Nanobody mutations at the surface of a Fido domain-containing protein

A phenylalanine on a loop of the target, a Fido domain-containing protein, was the most distinctive residue of this site, with several side chains of the starting nanobody gathered around it. All structures and effects on binding described here were computed, and none was measured.

Target sequence: MSIHYLSGEEVLTVGSRACGFEVTVGERPQFEANVARPAASAFGEDAFPDLWTKGAALLHAFATTQTLVDGNKRTAWAAAWTFLIINAAAPMFPASELDGDYAEQLVLQIAAGELSVEQIAVRLRDMAPQG

Starting nanobody: QVQLQESGGGTVQPGGSLKLSCSAAPEYYNRFFLYGWFRQAPGQEREFVAGIIVYLDTTYYADSVKGRFTISRDNAMNAVYLQMNSVKAEDTAVYYCAAARDPYVGSGVGFKTYWGQGTQVTVSS

Co-folded model of the target and the binder:
């Protein structure tokens, strides 16, 4: 089964929707690297072996860098969950809402460099609502 | 207040076609990222039928309707449609439109789901 990786244009579209304003790239090379990160391979194997670690890698990349002029954290969150939803790791229409306070604290911890991609993946999977 | 409005329900013969529509209230036109259709037959739990991520044009279908139903959108009308072809008796149900806001971080939760009132589809000869 092929994975739908978000393009740079798709990331900006999703981020602009989440922010309520048009997000713009401030650091193009880092932006392209962030977009490409979930598909990265090392020694002939995926650096991020499952959908949750791939989503976490995307979230981490955008949350910990200043690649957009504004809206980095909101874009990071929206892009990661969009990736998980379009690849059927998370449900499109959850039966319950996410814990917004927990989500905000998690993003702040990520942005502060406190969590590894693997730790983020566990957190995202554990907080994901059931369909 | 978000209000989703379904239309197009009715009676259709087996093998026939029907098109359902879902629109959002004007003040919410650009707030929804995900639209979908669910259905509930008497004595059954509500089940997923089809979904679309509006800005990416990515579509999803339950196995039971794949190849027979098509979800689509019209950006100008801010509407989402369910084209039901080759309908079967098992498709008889109340069909609900669902919409979800963008996944984001902030004062709100990105996975809040909104529901329409439902429209009856009856497949009978």
């Amino acid at each position: 089964m092929s994975i739908h990786y978000l393009s740079g244009e798709e990331v900006l579209t999703v981020g602009s929707r989440a922010c309520g304003f048009e997000v713009t790239v401030g650091e193009r090379p880092q932006f392209e690297a962030n977009v490409a990160r979930p598909a990265a391979s090392a020694f002939g194997e995926d650096a991020f072996p499952d959908l949750w670690t791939k989503g976490a890698a995307l979230l981490h990349a955008f949350a910990t860098t200043q690649t957009l002029v504004d809206g980095n954290k909101r874009t990071a969150w929206a892009a990661a969950w969009t990736f998980l939803i379009i690849n059927a790791a998370a449900p499109m229409f959850p039966a319950s809402e996410l814990d917004g306070d927990y989500a905000e604290q998690l993003v702040l911890q990520i942005a502060a460099g406190e969590l590894s991609v693997e730790q983020i993946a566990v957190r995202l999977r554990d907080m994901a609502p059931q369909g | 207040q978000v209000q989703l409005q379904e239309s197009g329900g009715g009676t259709v013969q087996p093998g026939g076609s029907l098109k359902l529509s879902c629109s959002a209230a004007p003040e919410y036109y650009n707030r929804f990222f995900l639209y979908g259709w669910f259905r509930q037959a008497p004595g059954q739990e509500r089940e997923f039928v089809a979904g679309i991520i509006v800005y990416l044009d990515t579509t999803y279908y339950a196995d039971s309707v794949k190849g027979r139903f098509t979800i689509s959108r019209d950006n100008a009308m801010n509407a989402v449609y369910l084209q039901m072809n080759s309908v079967k008796a098992e498709d008889t149900a109340v069909y609900y439109c669902a919409a979800a806001r963008d996944p984001y971080v902030g004062s709100g939760v990105g996975f809040k789901t909104y529901w329409g009132q439902g429209t009856q589809v009856t497949v009978s000869s």

Numbering runs sequentially along each chain rather than following an antibody scheme. That phenylalanine, target F93, was contacted by binder L34, F38, A98, A100 and T113. On the neighboring helices, target R17 formed a salt bridge with binder D102 and hydrogen bonds with binder Y55 and the N30 backbone. Each round mutated the running best, initially the starting nanobody, and was compared with it.

Round 1. L34F+L56G was strongly disfavored by the calculation. In CDR1, L34 had rested against target M92 and F93, while L56 in CDR2 had lain against target E10. The mutant gave no reliable pose. Crowding by the new ring or loss of the leucine at 56 could have been responsible, but the two were not separated.

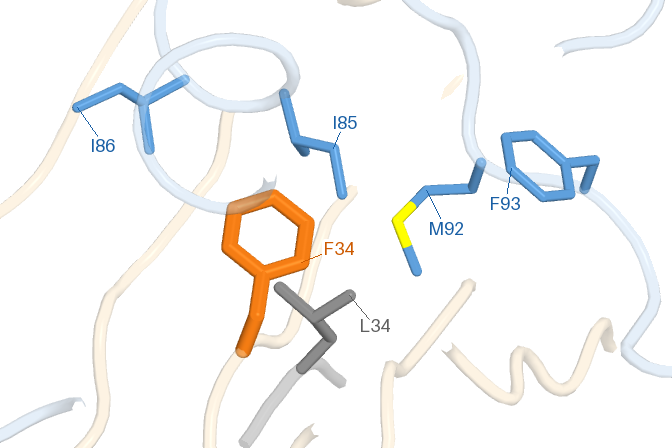
L34F is shown with target I85, I86, M92 and F93, with the old side chain in gray, the new one in orange and target residues in blue. These views use one predicted model apiece and draw its polar contacts as dashes; a bond that most other predictions lack is treated as absent in the text.

Round 2. Y55F left the calculation essentially indifferent and was not kept. The CDR2 tyrosine had contacted target T13 and R17 and hydrogen-bonded to the arginine. Phenylalanine lost that bond but kept both contacts and added target V14, while binder V105 left target W77. The hydroxyl appeared dispensable.

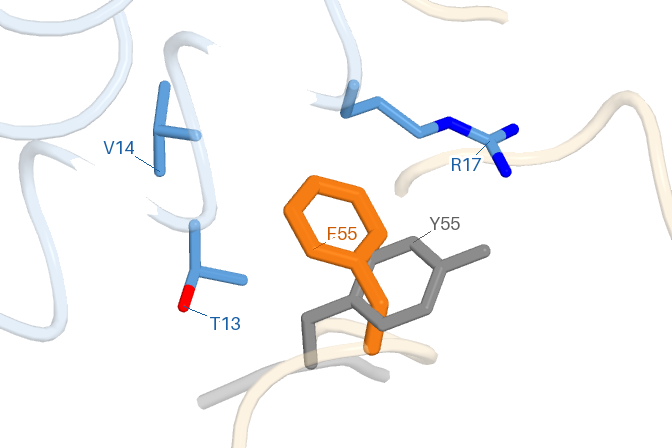
Y55F is shown with target T13, V14 and R17.

Round 3. V109I was neither favored nor disfavored, and valine stayed. This CDR3 residue had only grazed target E97, and isoleucine made no lasting contact, so the extra carbon apparently had nothing to fill.

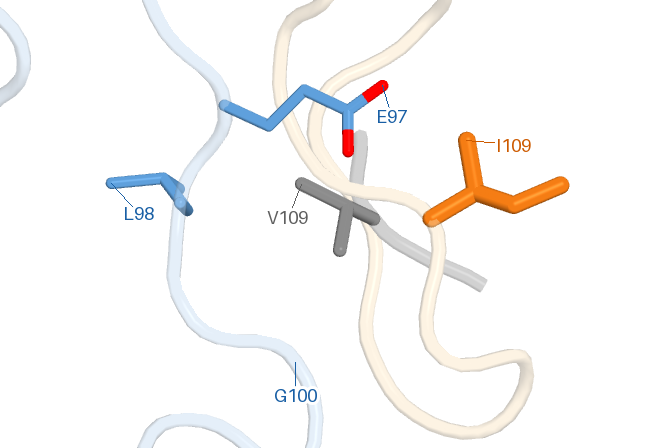
V109I is shown with target E97, L98 and G100.

Round 4. The calculation disfavored K112Y. The CDR3 lysine had lain against target E97, and with tyrosine the complex could not be modeled with confidence. Removing a positive charge beside a glutamate was a plausible cause.

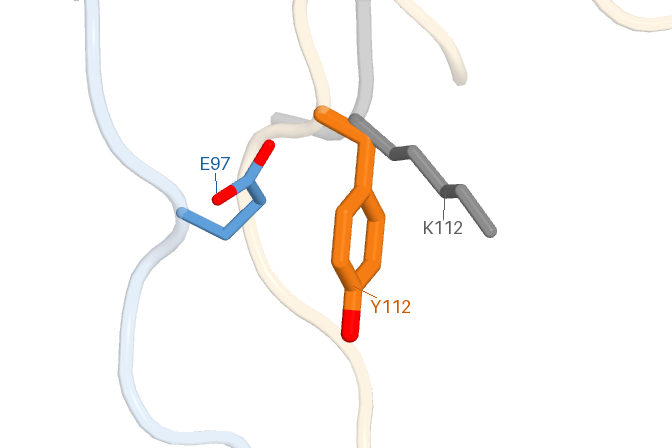
K112Y is shown with target E97.

Round 5. A98G+P103L, both in CDR3, was disfavored. A98 had touched target F93, and P103 had sat against target A78 and W81. No dependable pose emerged. Both mutations could have loosened the loop, since glycine adds backbone freedom and replacing proline removes a restraint, but neither was tested alone.

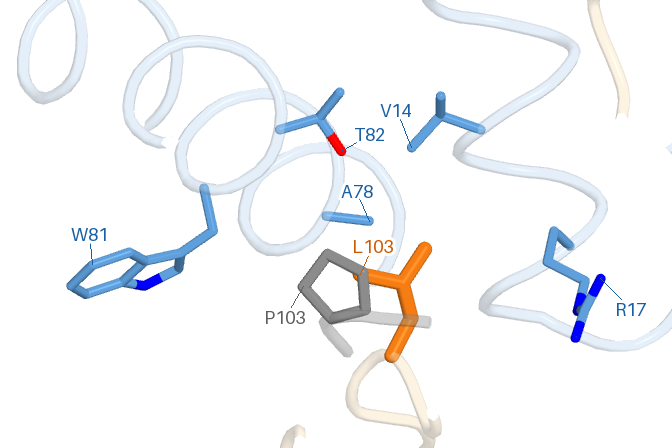
P103L is shown with target V14, R17, A78, W81 and T82.

Round 6. T58V+Y104W was favored by the calculation and became the running best. In CDR2, T58 had scarcely reached target H4, whereas valine settled against target I86. In CDR3, Y104 had only brushed target A18 and W77, whereas tryptophan packed against target A18 and A78. Trading a hydroxyl for a methyl suits an isoleucine neighbor, and small alanines leave room for a broad indole. Either or both could have supplied the gain.

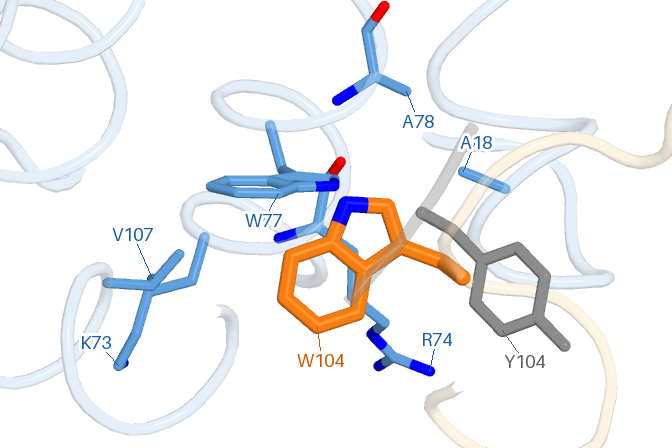
Y104W is shown with target A18, K73, R74, W77, A78 and V107.

Round 7. K112N was disfavored. In the running best, the lysine formed a salt bridge with target E97. The shorter, neutral asparagine held no steady contact, and binder L34 also lost target M92. Together with K112Y, this suggested that the position needed a long, positively charged side chain.

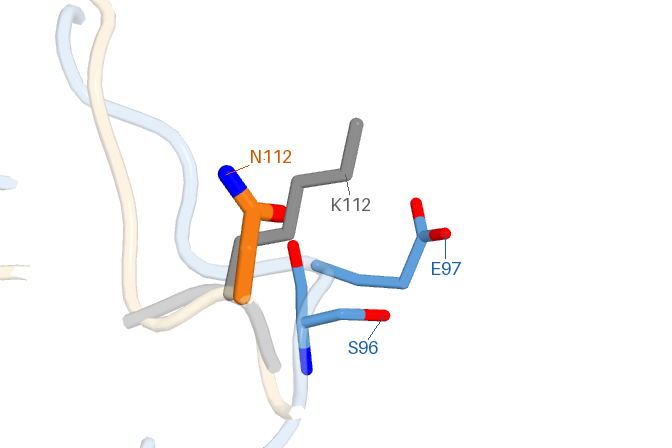
K112N is shown with target S96 and E97.

Round 8. The calculation weighed heavily against L56A+V105L. L56 had covered target E10, T13 and V14, while V105 in CDR3 had barely met target R17 and A18. The mutant's pose was unreliable. As in round 1, shrinking L56 accompanied a large loss, which implicated the leucine, although a second mutation was present each time.

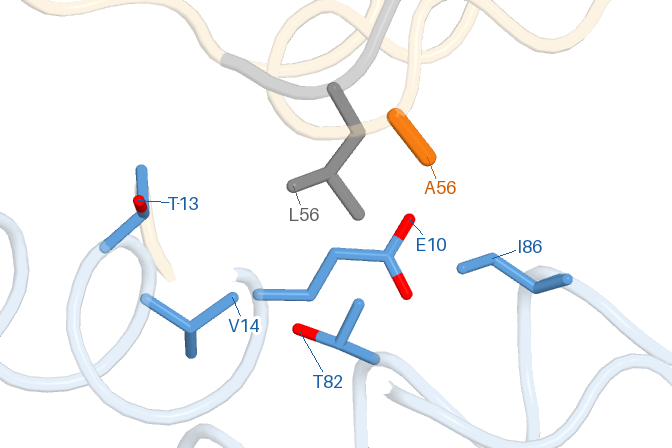
L56A is shown with target E10, T13, V14, T82 and I86.

Round 9. V105P came out about level and was not carried forward. Valine had skimmed target R17 and A18; proline instead contacted target W81 and L98 and made a backbone hydrogen bond to target W77. Binder T113, however, lost its hydrogen bond to the target P94 backbone, so gains and losses may have canceled.

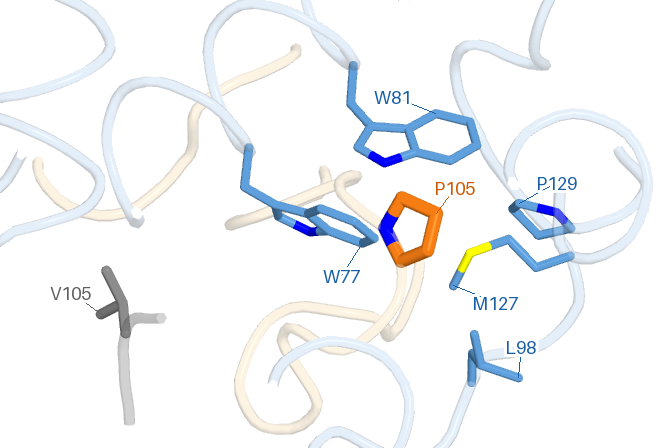
V105P is shown with target W77, W81, L98, M127 and P129, with the old binder laid onto the new pose.

Round 10. L34V+T113I was disfavored by the calculation. The shorter valine kept target F93 but no longer reached target M92, which binder Y60 also lost. In CDR3, isoleucine contacted target F93 and P94 but lacked the hydroxyl that let threonine bond to the P94 backbone. Either loss could have mattered.

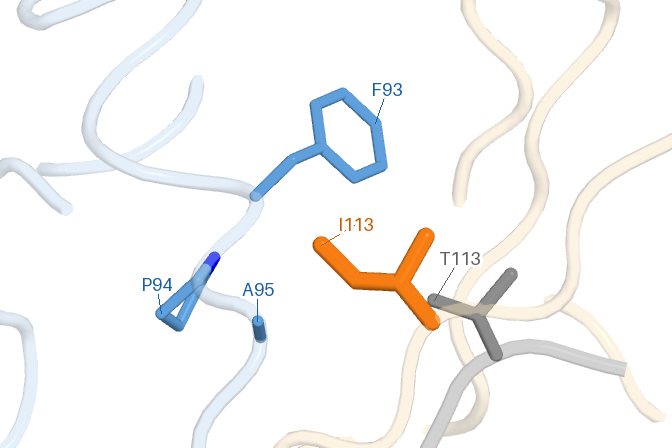
T113I is shown with target F93, P94 and A95.

Round 11. G51A made little difference to the calculation, so glycine remained. This CDR2 position went from grazing target M92 to packing against M92 and F93, and binder F111 picked up target P129. A methyl group evidently fit, but the added contacts brought no predicted benefit.

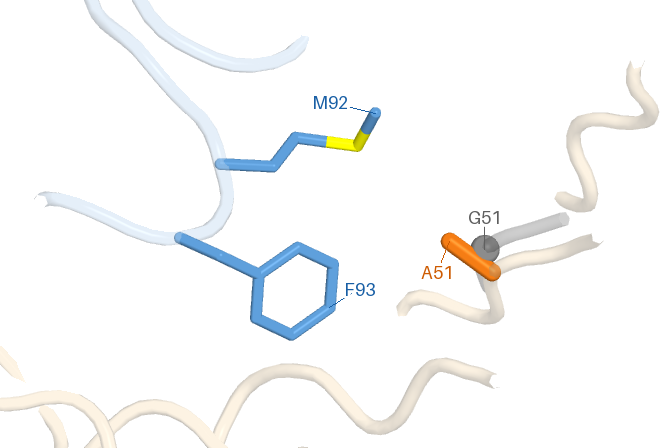
G51A is shown with target M92 and F93.

Round 12. The calculation disfavored L56M+T113N. Methionine kept target E10 and V14 and exchanged target T13 for T82. Asparagine lost the bond to the target P94 backbone and only skirted target F93, P94 and A95. Elsewhere, binder F38, F48 and P103 gained contacts, while binder Y60 lost target M92 and binder W104 lost target A78. The weakened hold at 113 echoed round 10, though it was again not isolated.

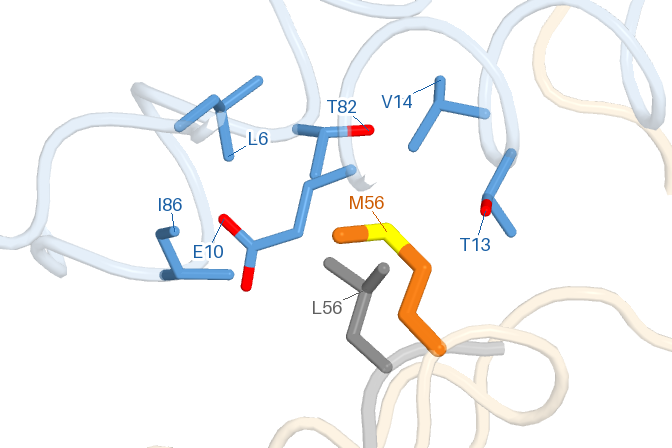
L56M is shown with target L6, E10, T13, V14, T82 and I86.

Round 13. P103V+T113L was sharply disfavored, and no trustworthy pose was obtained. P103 had only just touched target W77, so any role it played was probably in shaping CDR3. Leucine could not reproduce the hydrogen bond from T113 to the target P94 backbone. Either mutation might have unsettled the loop.

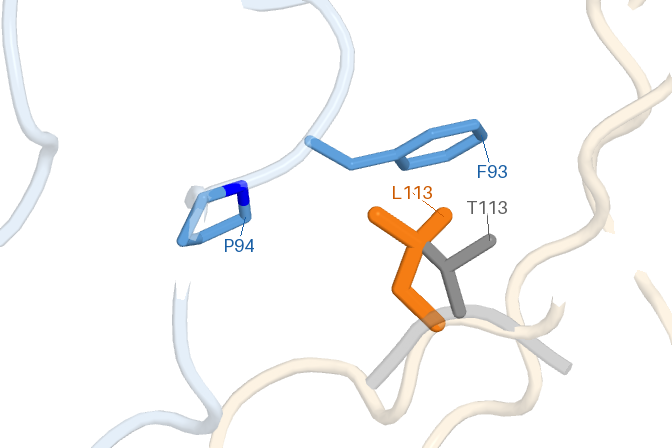
T113L is shown with target F93 and P94.

Round 14. The calculation favored Y55V, which joined the running best. Tyrosine had packed against and hydrogen-bonded to target R17, whereas valine rested on target T13. Binder framework residues F38 and F48 gained target M92 and P91, respectively, as binder Y60 lost M92. Since Y55F had been neutral, the benefit may have come from a smaller side chain letting the nanobody reseat.

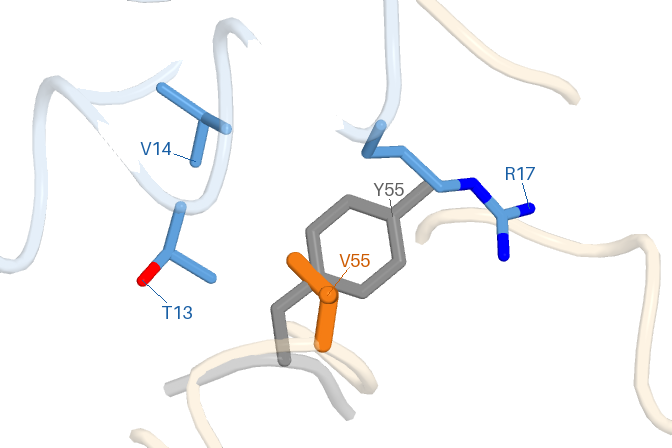
Y55V is shown with target T13, V14 and R17.

Round 15. F111Q was favored and carried forward. The CDR3 phenylalanine had packed against target W81 and P94, yet glutamine merely brushed target E97, so the local contacts did not explain the gain. Elsewhere, binder Y60 regained target M92 and hydrogen-bonded to the target I86 backbone, and binder P103 met target W81. Binder L34, F38 and F48 lost target I85, M92 and P91, respectively. Removing the ring may have allowed a better overall fit.

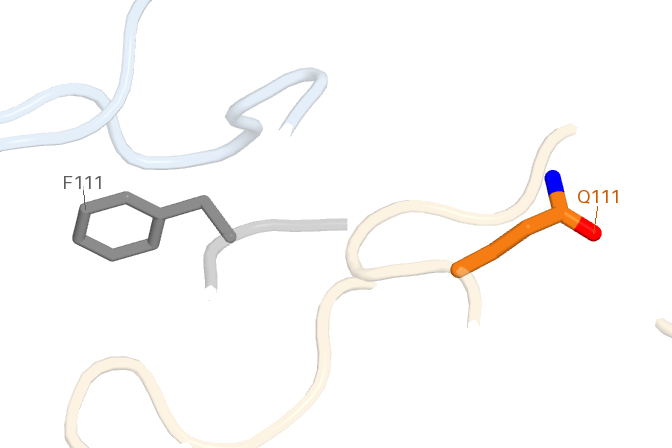
F111Q is shown with the old binder laid onto the new pose and no target residue near enough to be drawn.

Round 16. F32W was strongly disfavored by the calculation and was dropped. The CDR1 phenylalanine had hardly touched target R17, and the tryptophan made a backbone hydrogen bond to it. Binder F48 gained target M92, while binder W104 lost target V14. These modest shifts did not account for so large a penalty.

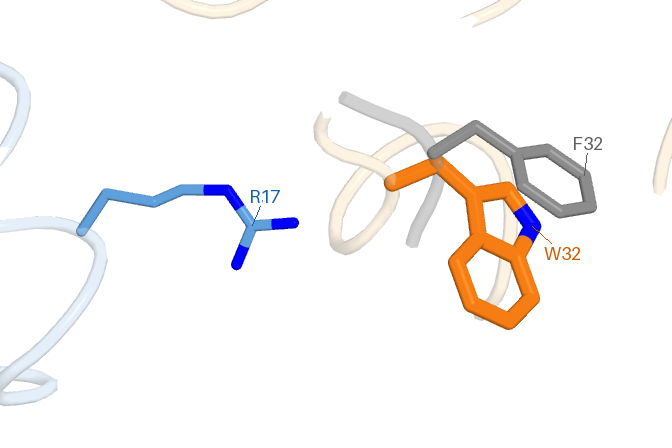
F32W is shown with target R17.

The best design overall came from round 15 and carried Y55V+T58V+Y104W+F111Q. The calculation favored it strongly over the start, and its interface was predicted with confidence.

Final nanobody: QVQLQESGGGTVQPGGSLKLSCSAAPEYYNRFFLYGWFRQAPGQEREFVAGIIVVLDVTYYADSVKGRFTISRDNAMNAVYLQMNSVKAEDTAVYYCAAARDPWVGSGVGQKTYWGQGTQVTVSS

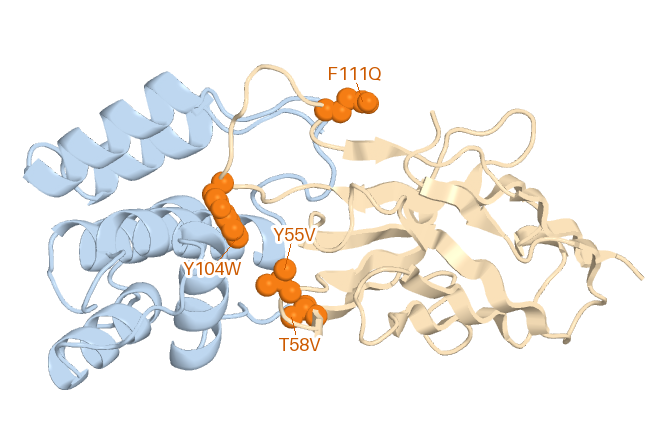
The whole final complex is shown with the target in pale blue, the binder in pale orange and the side chains that differ from the start as orange spheres.

The predictions favored a largely nonpolar interface held by a few polar anchors. Around target F93 and M92, the binder retained L34, F38, A98 and A100, with T113 bonding to the target P94 backbone. Target I86 took binder I53, V58 and Y60. On the helices, binder L56 covered target E10, T13 and V14, and the large indole of binder W104 spanned target V14, R17, A18, W77, A78 and W81. Target R17 was met by the acidic binder D102 and the backbones of binder N30 and R31, while target E97 was best served by binder K112 among the residues tried there.

The calculation preferred a compact valine at binder position 55 and a polar glutamine at 111 to the original aromatics, and extra contacts alone did not ensure a gain. It argued against tryptophan at 32 and against neutral replacements for K112. Mutations of binder L34, L56, A98, P103 and T113 also appeared best avoided, although that evidence came only from paired changes.